The target is a Roadblock/LAMTOR2 domain-containing protein from Nitrosotalea.

Target sequence: MNLEKICDEIMKSDGEITLVAVSYRADYSFKEREGIKSLQTKEEIEKSLADASLRWVTRRSHRTLGEPLYAMAKYEKAKRITAPLGRYGIILCAVLPNSDAEKIATKIIKLAKKYSDS

Starting nanobody, numbered sequentially along the chain: QVQLVESGGGSVQAGGSLRLSCAASGYTFEIHAMAWFRQAPGKGDERVAVIVIAYEFTNYADSVKGRFTISQDNAKNTVYLQMNSLKPEDTALYYCASIVADEGGPFYYNWGQGTQVTVSS

Structure prediction before any mutation:
């Protein structure tokens, strides 16, 4: 799985995305939008991927709710979107604080599904 | 309740290797991740490695990247920390943790008692 290409495609899908981080098994990649001040260090981004993966274990355990599609957290300076990437992966995006996060999450889920079917 | 037992600590010269083991027993089926932490004198705790079991995702502190490897043996409920190219600053009490997450709340930890690693010049 080409994680760098996945980051590029997600970043291109919406101009309000400021960070894309993707993990699959032990591999990860991330991309920041040019010209925007980074809100997190590389180490903080990696920790966020680990933490998101941990939370997704519990989300996937709710058998009557069906498969979890995305989660969102709203911060003063950003919204964070997380979504699964197949069985072993996580997508984590930061978007501008006034973005329509549900609309962006829908785009992310559709892109992720292309790679899960492969 | 989960019980964690570490082994494999000891003394080694700089440049050497050690392999730590952490065996989990008891109520282990809800464990989401296993991690290694270390505490050196006069410093706070540092998470050196974590493995998120269902995702097979691993992450390392910058101070140990490329030298330490976390791995697991699911059949034995055991995680390992392979420590290569050891340095005197790696001297610490190493302890493992099991981690359970909920959807948005705090993480829940169980801690081992630790195993000492001493790296001499």

Every structure and outcome we discuss is a computed prediction, and none comes from an experiment.

## Step 1: Position 31

We begin in the binder's CDR1. For isoleucine 31 to aspartate, predicted binding to the target is higher. The isoleucine has no steady contact, whereas the aspartate brushes the target's Leu54 and Val57. The binder's Val52 also picks up Ala50, while its His32 lets go of Val57. These small shifts offer no clear cause. We keep the swap, and this design becomes the template, our best so far.

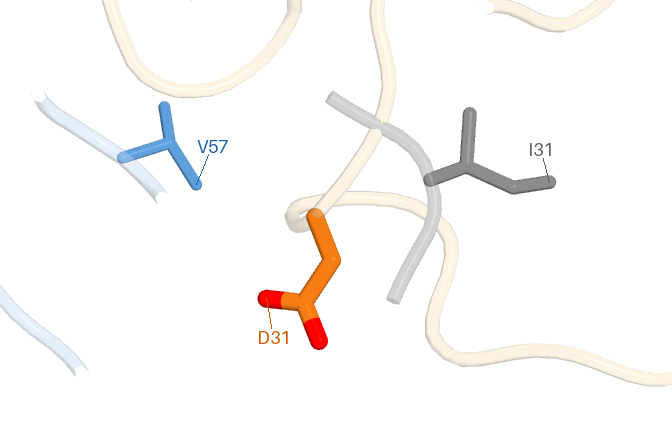
Isoleucine 31 to aspartate near the target's Val57, with the old binder laid onto the new pose, the old side chain gray, the new one orange and target residues blue. In every panel, a dashed line is a polar contact in that particular model; only those that persist from model to model count as bonds in the text.

## Step 2: Position 56

With glutamate 56 to aspartate introduced in CDR2, predicted affinity falls sharply. The glutamate packs against the target's Arg25 and Tyr88 and forms a salt bridge with that arginine. Aspartate retains only the backbone hydrogen bond to Ala26. The charge is the same, so the likely problem is reach: this side chain is one carbon shorter. We keep the glutamate.

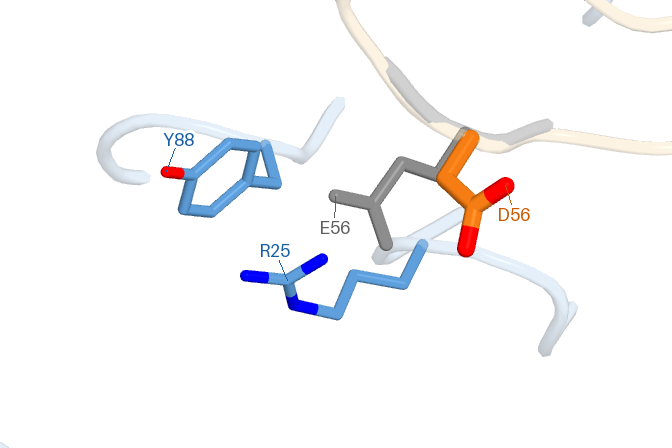
Glutamate 56 to aspartate, with the target's Arg25 and Tyr88.

## Step 3: Position 99

The variant carrying isoleucine 99 to glutamine, in CDR3, is predicted to bind less tightly than the template. Isoleucine rests against the target's Leu54, which glutamine only grazes, and the binder's Phe57 loses Tyr28. A polar amide is plausibly a poorer partner for an exposed leucine. The template stands.

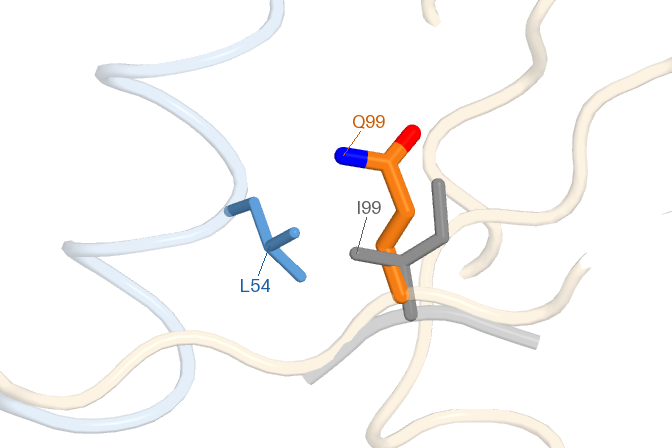
Isoleucine 99 to glutamine, beside the target's Leu54.

## Step 4: Position 103

For glutamate 103 to glycine, also in CDR3, modelled binding is lower. The glutamate lies against the target's Arg59 and His62 and hydrogen-bonds to the histidine. Glycine offers only backbone hydrogen bonds, to Arg55 and Arg59. We may be paying for the lost packing, or for a floppier loop. Glu103 stays.

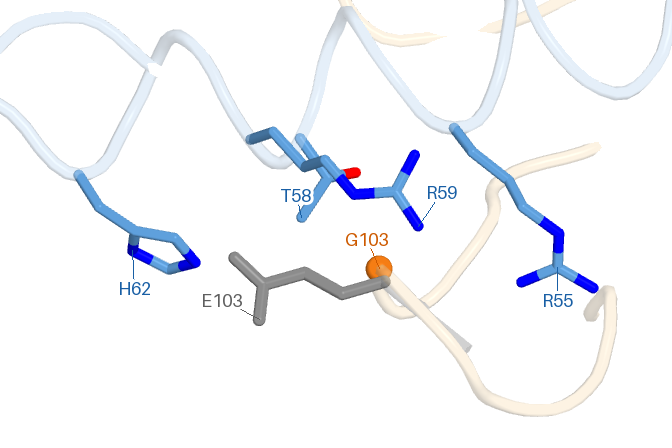
Glutamate 103 to glycine, with the target's Arg55, Thr58, Arg59 and His62.

## Step 5: Position 55

With tyrosine 55 to asparagine introduced in CDR2, computed affinity drops steeply. Look at what the tyrosine covers: the target's Ser53, Trp56, Val57 and Arg60 on one side, and Tyr88, Gly89 and Ile90 on the other. Asparagine holds on to Tyr88 alone, and the binder's neighbouring Glu56 loses its own packing there. A small amide apparently cannot fill the space of an aromatic ring, so we keep the tyrosine.

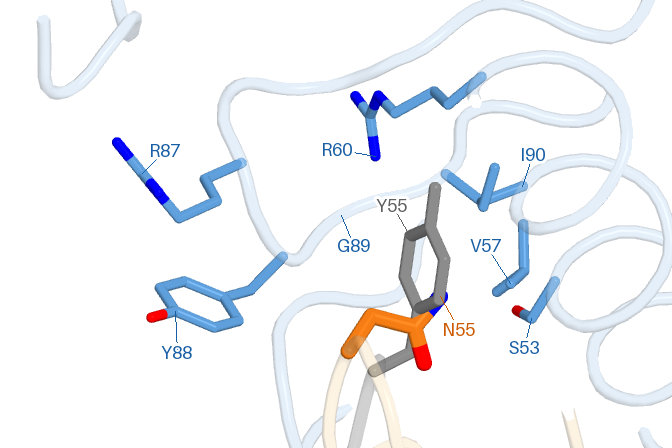
Tyrosine 55 to asparagine, among the target's Ser53, Val57, Arg60, Arg87, Tyr88, Gly89 and Ile90.

## Step 6: Position 100

The variant carrying valine 100 to tyrosine, in CDR3, is predicted to bind more tightly than the template. Valine just skims the target's Leu54, and tyrosine skims both Leu54 and Thr58. Meanwhile the binder's Phe57 slips away from Tyr28. Such light contacts do not really explain the gain. Tyr100 joins Asp31 in the template.

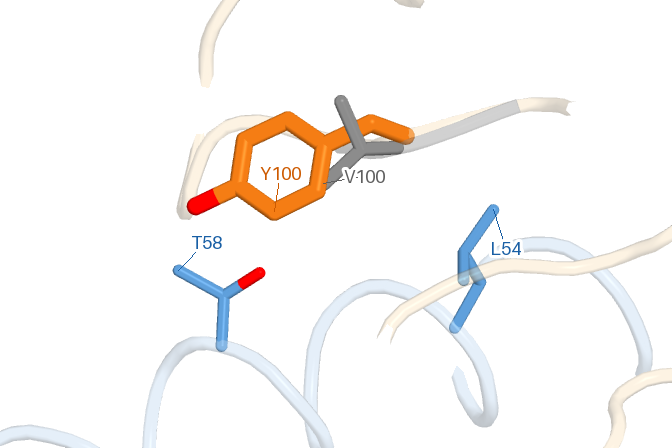
Valine 100 to tyrosine, near the target's Leu54 and Thr58.

## Step 7: Position 100 again

For tyrosine 100 to aspartate, expected binding is lower. Both residues only graze the target's Leu54 and Thr58, but elsewhere the binder's Ala101 loses its packing with Arg55, and its Glu103 with Thr58. The binder's Arg47 also comes close to the like-charged Lys47 of the target. Perhaps a carboxylate here unsettles the loop. We stay with tyrosine.

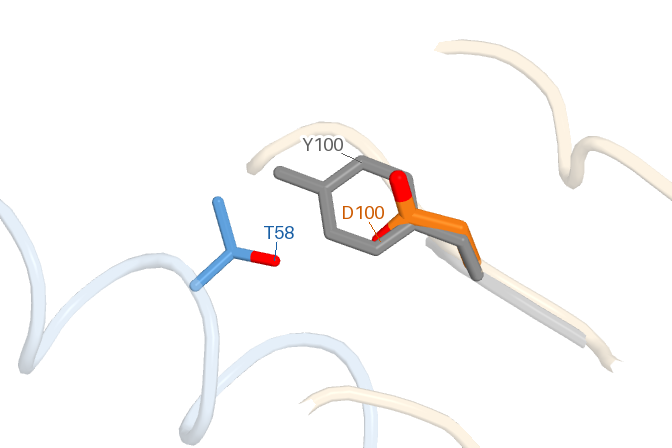
Tyrosine 100 to aspartate, near the target's Thr58.

## Step 8: Back to position 31

With aspartate 31 to leucine introduced, predicted affinity holds steady. Leucine packs against the target's Val57, which aspartate merely brushes, and the binder's Ala54 joins it there. The added hydrophobic contact brings no clear benefit. And since leucine does about as well as aspartate, the gain in step 1 probably does not depend on negative charge. Asp31 remains.

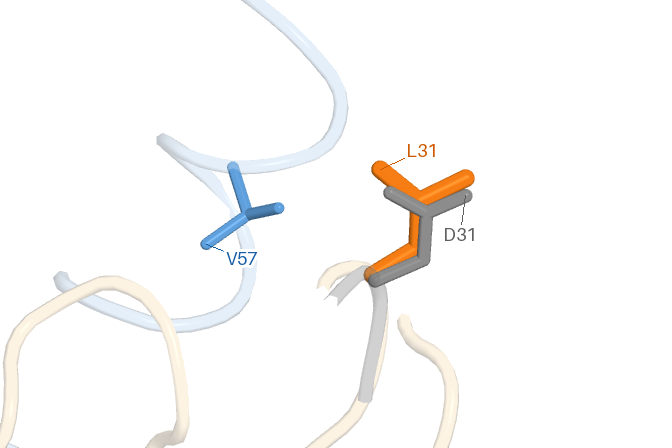
Aspartate 31 to leucine, beside the target's Val57.

## Step 9: Positions 103 and 104

The variant carrying both glutamate 103 to proline and glycine 104 to asparagine is predicted to bind about as tightly as the template. Proline keeps the packing with the target's Thr58 and the backbone hydrogen bond to Arg59, but gives up His62 and the packing against Arg59. Asparagine hydrogen-bonds to Arg59, where glycine only brushed Arg55.

So Glu103 is replaceable in this setting. Proline's stiffness or the asparagine's bond might compensate, but we cannot separate them. Neither swap is kept.

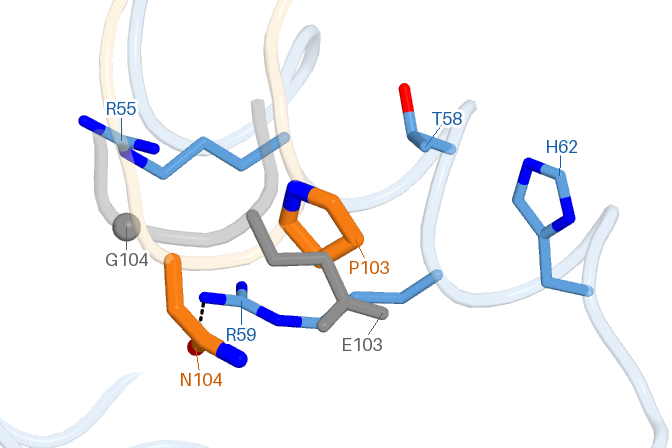
Glutamate 103 to proline and glycine 104 to asparagine, with the target's Arg55, Thr58, Arg59 and His62.

## Step 10: Back to position 100

For tyrosine 100 to alanine, modelled binding is steady. Alanine still grazes the target's Leu54, though it no longer reaches Thr58, and the binder's Glu103 stops packing there too. Notice that we remove a whole ring at no evident cost, so aromatic packing is an unlikely explanation for step 6. Tyrosine and alanine both lack valine's branch next to the backbone, which might suit the loop, though that is only a guess. The template keeps Tyr100.

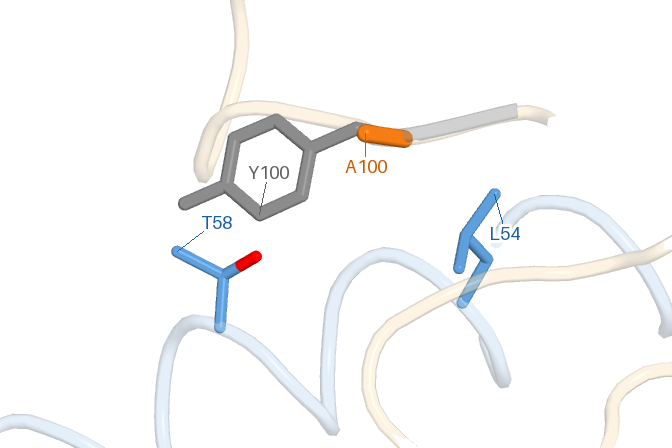
Tyrosine 100 to alanine, near the target's Leu54 and Thr58.

## Step 11: Position 59

With asparagine 59 to phenylalanine introduced in CDR2, computed affinity stays about level. We trade a hydrogen bond to the target's Glu46 for packing against Glu46, Lys47 and Ala50. The binder's Phe57 regains Tyr28, but its Arg47 approaches the target's positive Lys47. The gains and losses may simply cancel, and the template is unchanged.

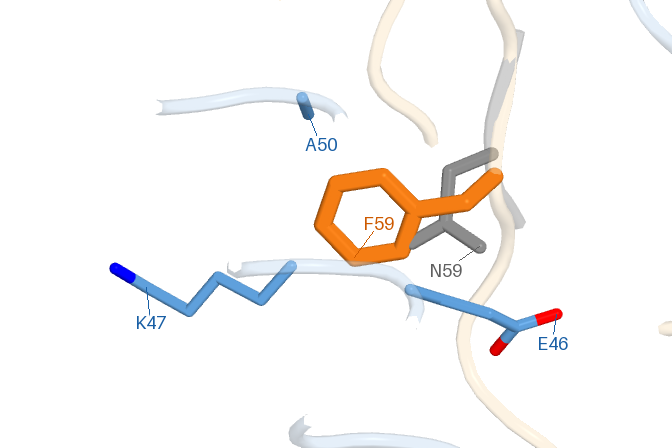
Asparagine 59 to phenylalanine, with the target's Glu46, Lys47 and Ala50.

## Step 12: Back to position 99

The variant carrying isoleucine 99 to valine is predicted to bind far less tightly than the template. Valine is only one carbon smaller and still packs against the target's Leu54. Elsewhere, the binder's Glu103 loses Thr58, but that also happens in step 10 without harm. The contacts leave a drop this large unexplained. Being hydrophobic is evidently not enough here, and we keep Ile99.

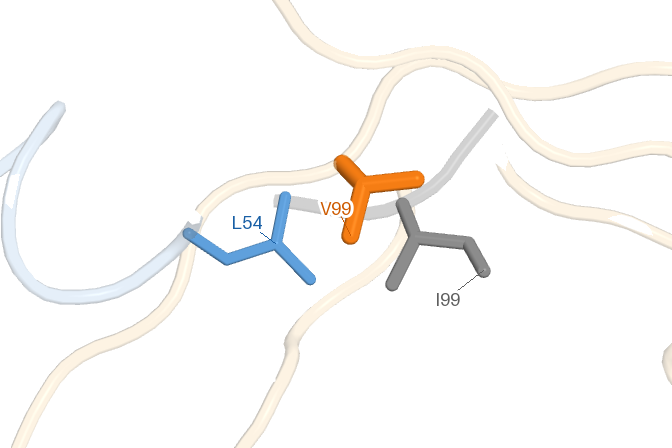
Isoleucine 99 to valine, beside the target's Leu54.

## Step 13: Positions 59 and 106

For asparagine 59 to glutamine together with proline 106 to arginine, predicted binding is higher. The longer glutamine lies along the target's Glu46 and Lys47, in place of the hydrogen bond to Glu46. Position 106, in CDR3, has no steady contact before or after. The binder's Phe57 now packs with Tyr28 and its Asp62 with Glu43, while CDR3 gives up backbone hydrogen bonds to the target's Arg55 and Arg59 and some packing with Thr58.

It is tempting to credit the glutamine, but replacing a proline can reshape a loop without touching the target. Both swaps enter the template, and the credit belongs to the pair.

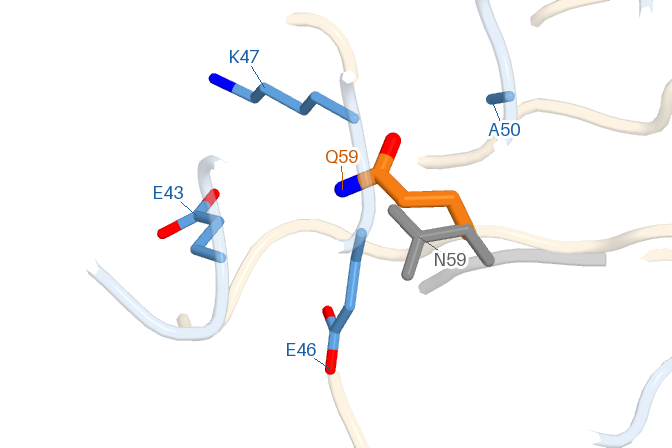
Asparagine 59 to glutamine, with the target's Glu43, Glu46, Lys47 and Ala50.

## Step 14: Position 100 in the new template

With tyrosine 100 to glutamate introduced, expected affinity falls. Tyrosine now lightly touches the target's Thr58 and His62, while glutamate lightly touches Leu54. Those contacts tell us little. Still, both acidic residues tried here do worse, which suggests that negative charge is unwelcome, perhaps because the binder's Asp102 and Glu103 are already close by. Tyr100 stays.

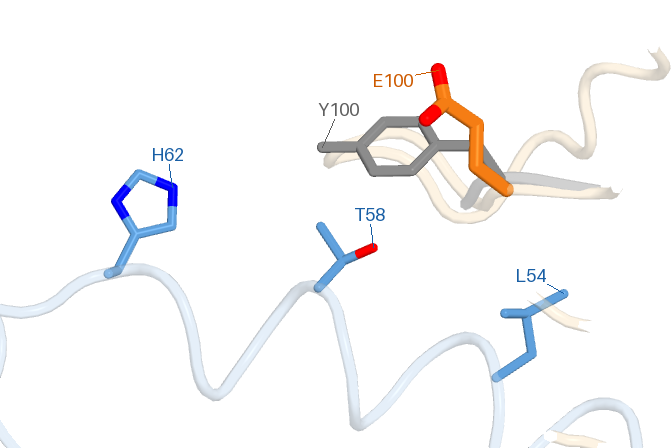
Tyrosine 100 to glutamate, with the target's Leu54, Thr58 and His62.

## Step 15: Positions 100 and 102

The variant carrying tyrosine 100 to glycine and aspartate 102 to leucine is predicted to bind much less tightly than the template. Beforehand, both residues only skim the target, around Thr58. Afterwards, the model cannot place the binder reliably, so we have no new contacts to read. Glycine may loosen CDR3, or the aspartate may help hold its shape. We cannot assign the loss to either swap, and we keep neither.

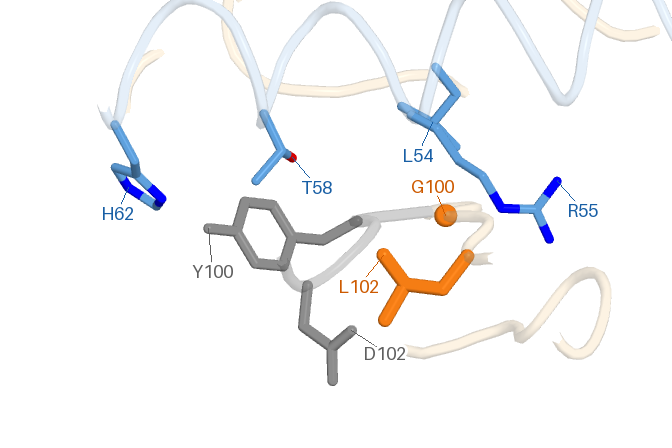
Tyrosine 100 to glycine and aspartate 102 to leucine, with the variant laid onto the earlier design's pose near the target's Leu54, Arg55, Thr58 and His62.

## Step 16: Position 52

For valine 52 to threonine, in CDR2, modelled binding is much lower. Valine sits against the target's Ala50, Ser53 and Leu54. Threonine has almost the same shape and even hydrogen-bonds to Ser53, but it loses Ala50, and the binder's Arg47 moves near the target's Lys47. The new bond probably fails to repay the cost of putting a hydroxyl on this largely nonpolar patch. We keep valine.

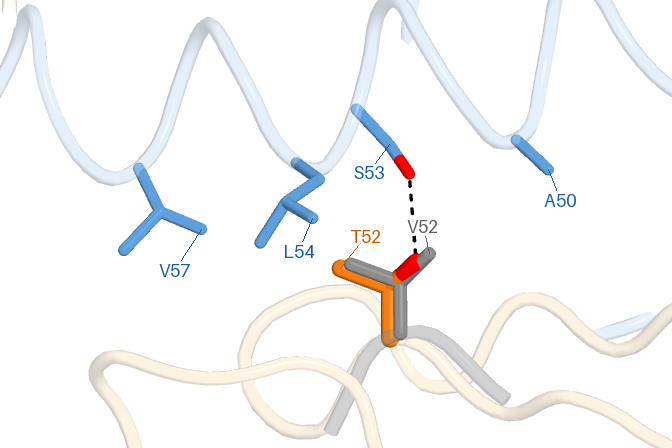
Valine 52 to threonine, with the target's Ala50, Ser53, Leu54 and Val57.

## Step 17: Position 52 again

With valine 52 to methionine introduced, predicted affinity falls sharply. Methionine touches the same target residues, Ala50, Ser53 and Leu54, but the binder's Tyr55 loses its packing with Arg60, and its Asp62 with Glu43. The longer side chain may nudge its neighbours out of place. Taken with threonine, this suggests a site that needs both compact shape and nonpolar character. Val52 stays.

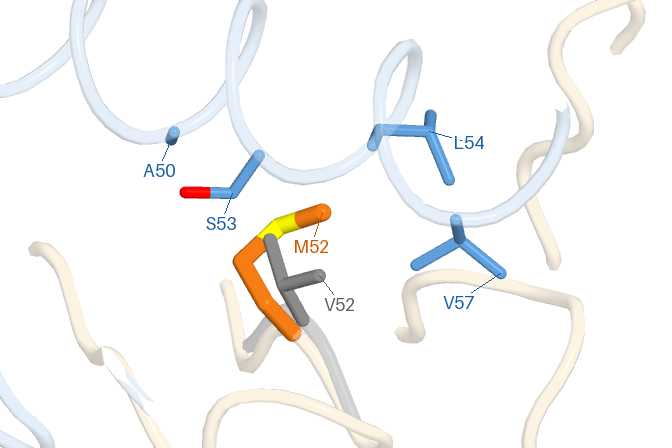
Valine 52 to methionine, with the target's Ala50, Ser53, Leu54 and Val57.

## What this target wants

Our best design is the template from step 13, carrying isoleucine 31 to aspartate, asparagine 59 to glutamine, valine 100 to tyrosine and proline 106 to arginine. It is predicted to bind far better than the starting nanobody, with a confidently modelled interface.

Final sequence: QVQLVESGGGSVQAGGSLRLSCAASGYTFEDHAMAWFRQAPGKGDERVAVIVIAYEFTQYADSVKGRFTISQDNAKNTVYLQMNSLKPEDTALYYCASIYADEGGRFYYNWGQGTQVTVSS

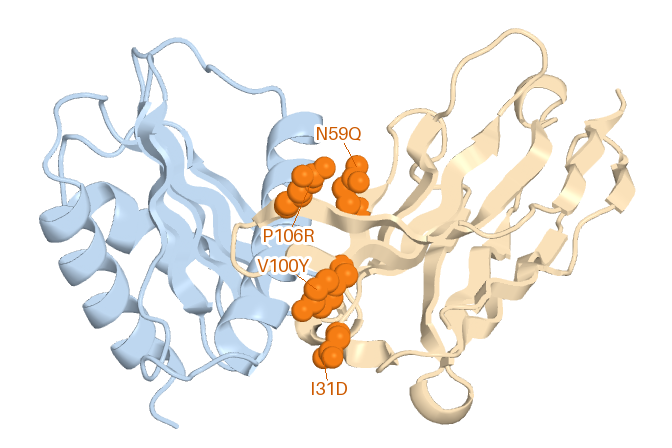
The whole final complex, with the target pale blue, the binder pale orange and the side chains that differ from the start as orange spheres.

The predictions favor preserving a core that is there from the start. In the binder's CDR2, that means compact, nonpolar valine at 52 against the target's Ala50, Ser53 and Leu54. It means the tyrosine ring at 55, spanning from Trp56 and Val57 across to Ile90, and a glutamate at 56, long enough to pair with Arg25. In CDR3, it means isoleucine at 99 against Leu54. The binder's Ala33, Ala101 and Phe107 also surround that leucine, its Phe57 packs near Leu49, and its Lys65 pairs with Glu46, though no swap tests these.

The predicted gains come from the edges, where there is more freedom. Binder position 31 takes aspartate or leucine, position 100 takes tyrosine or alanine, and glutamine at 59 is favored together with arginine at 106.

What the predictions tell us to avoid is shortening the side chain at 55, 56 or 99, making 52 or 99 polar, or enlarging 52. They also disfavor an acid at 100, glycine at 103, and glycine at 100 combined with leucine at 102. In the core, even a swap that looks conservative can carry a large predicted cost.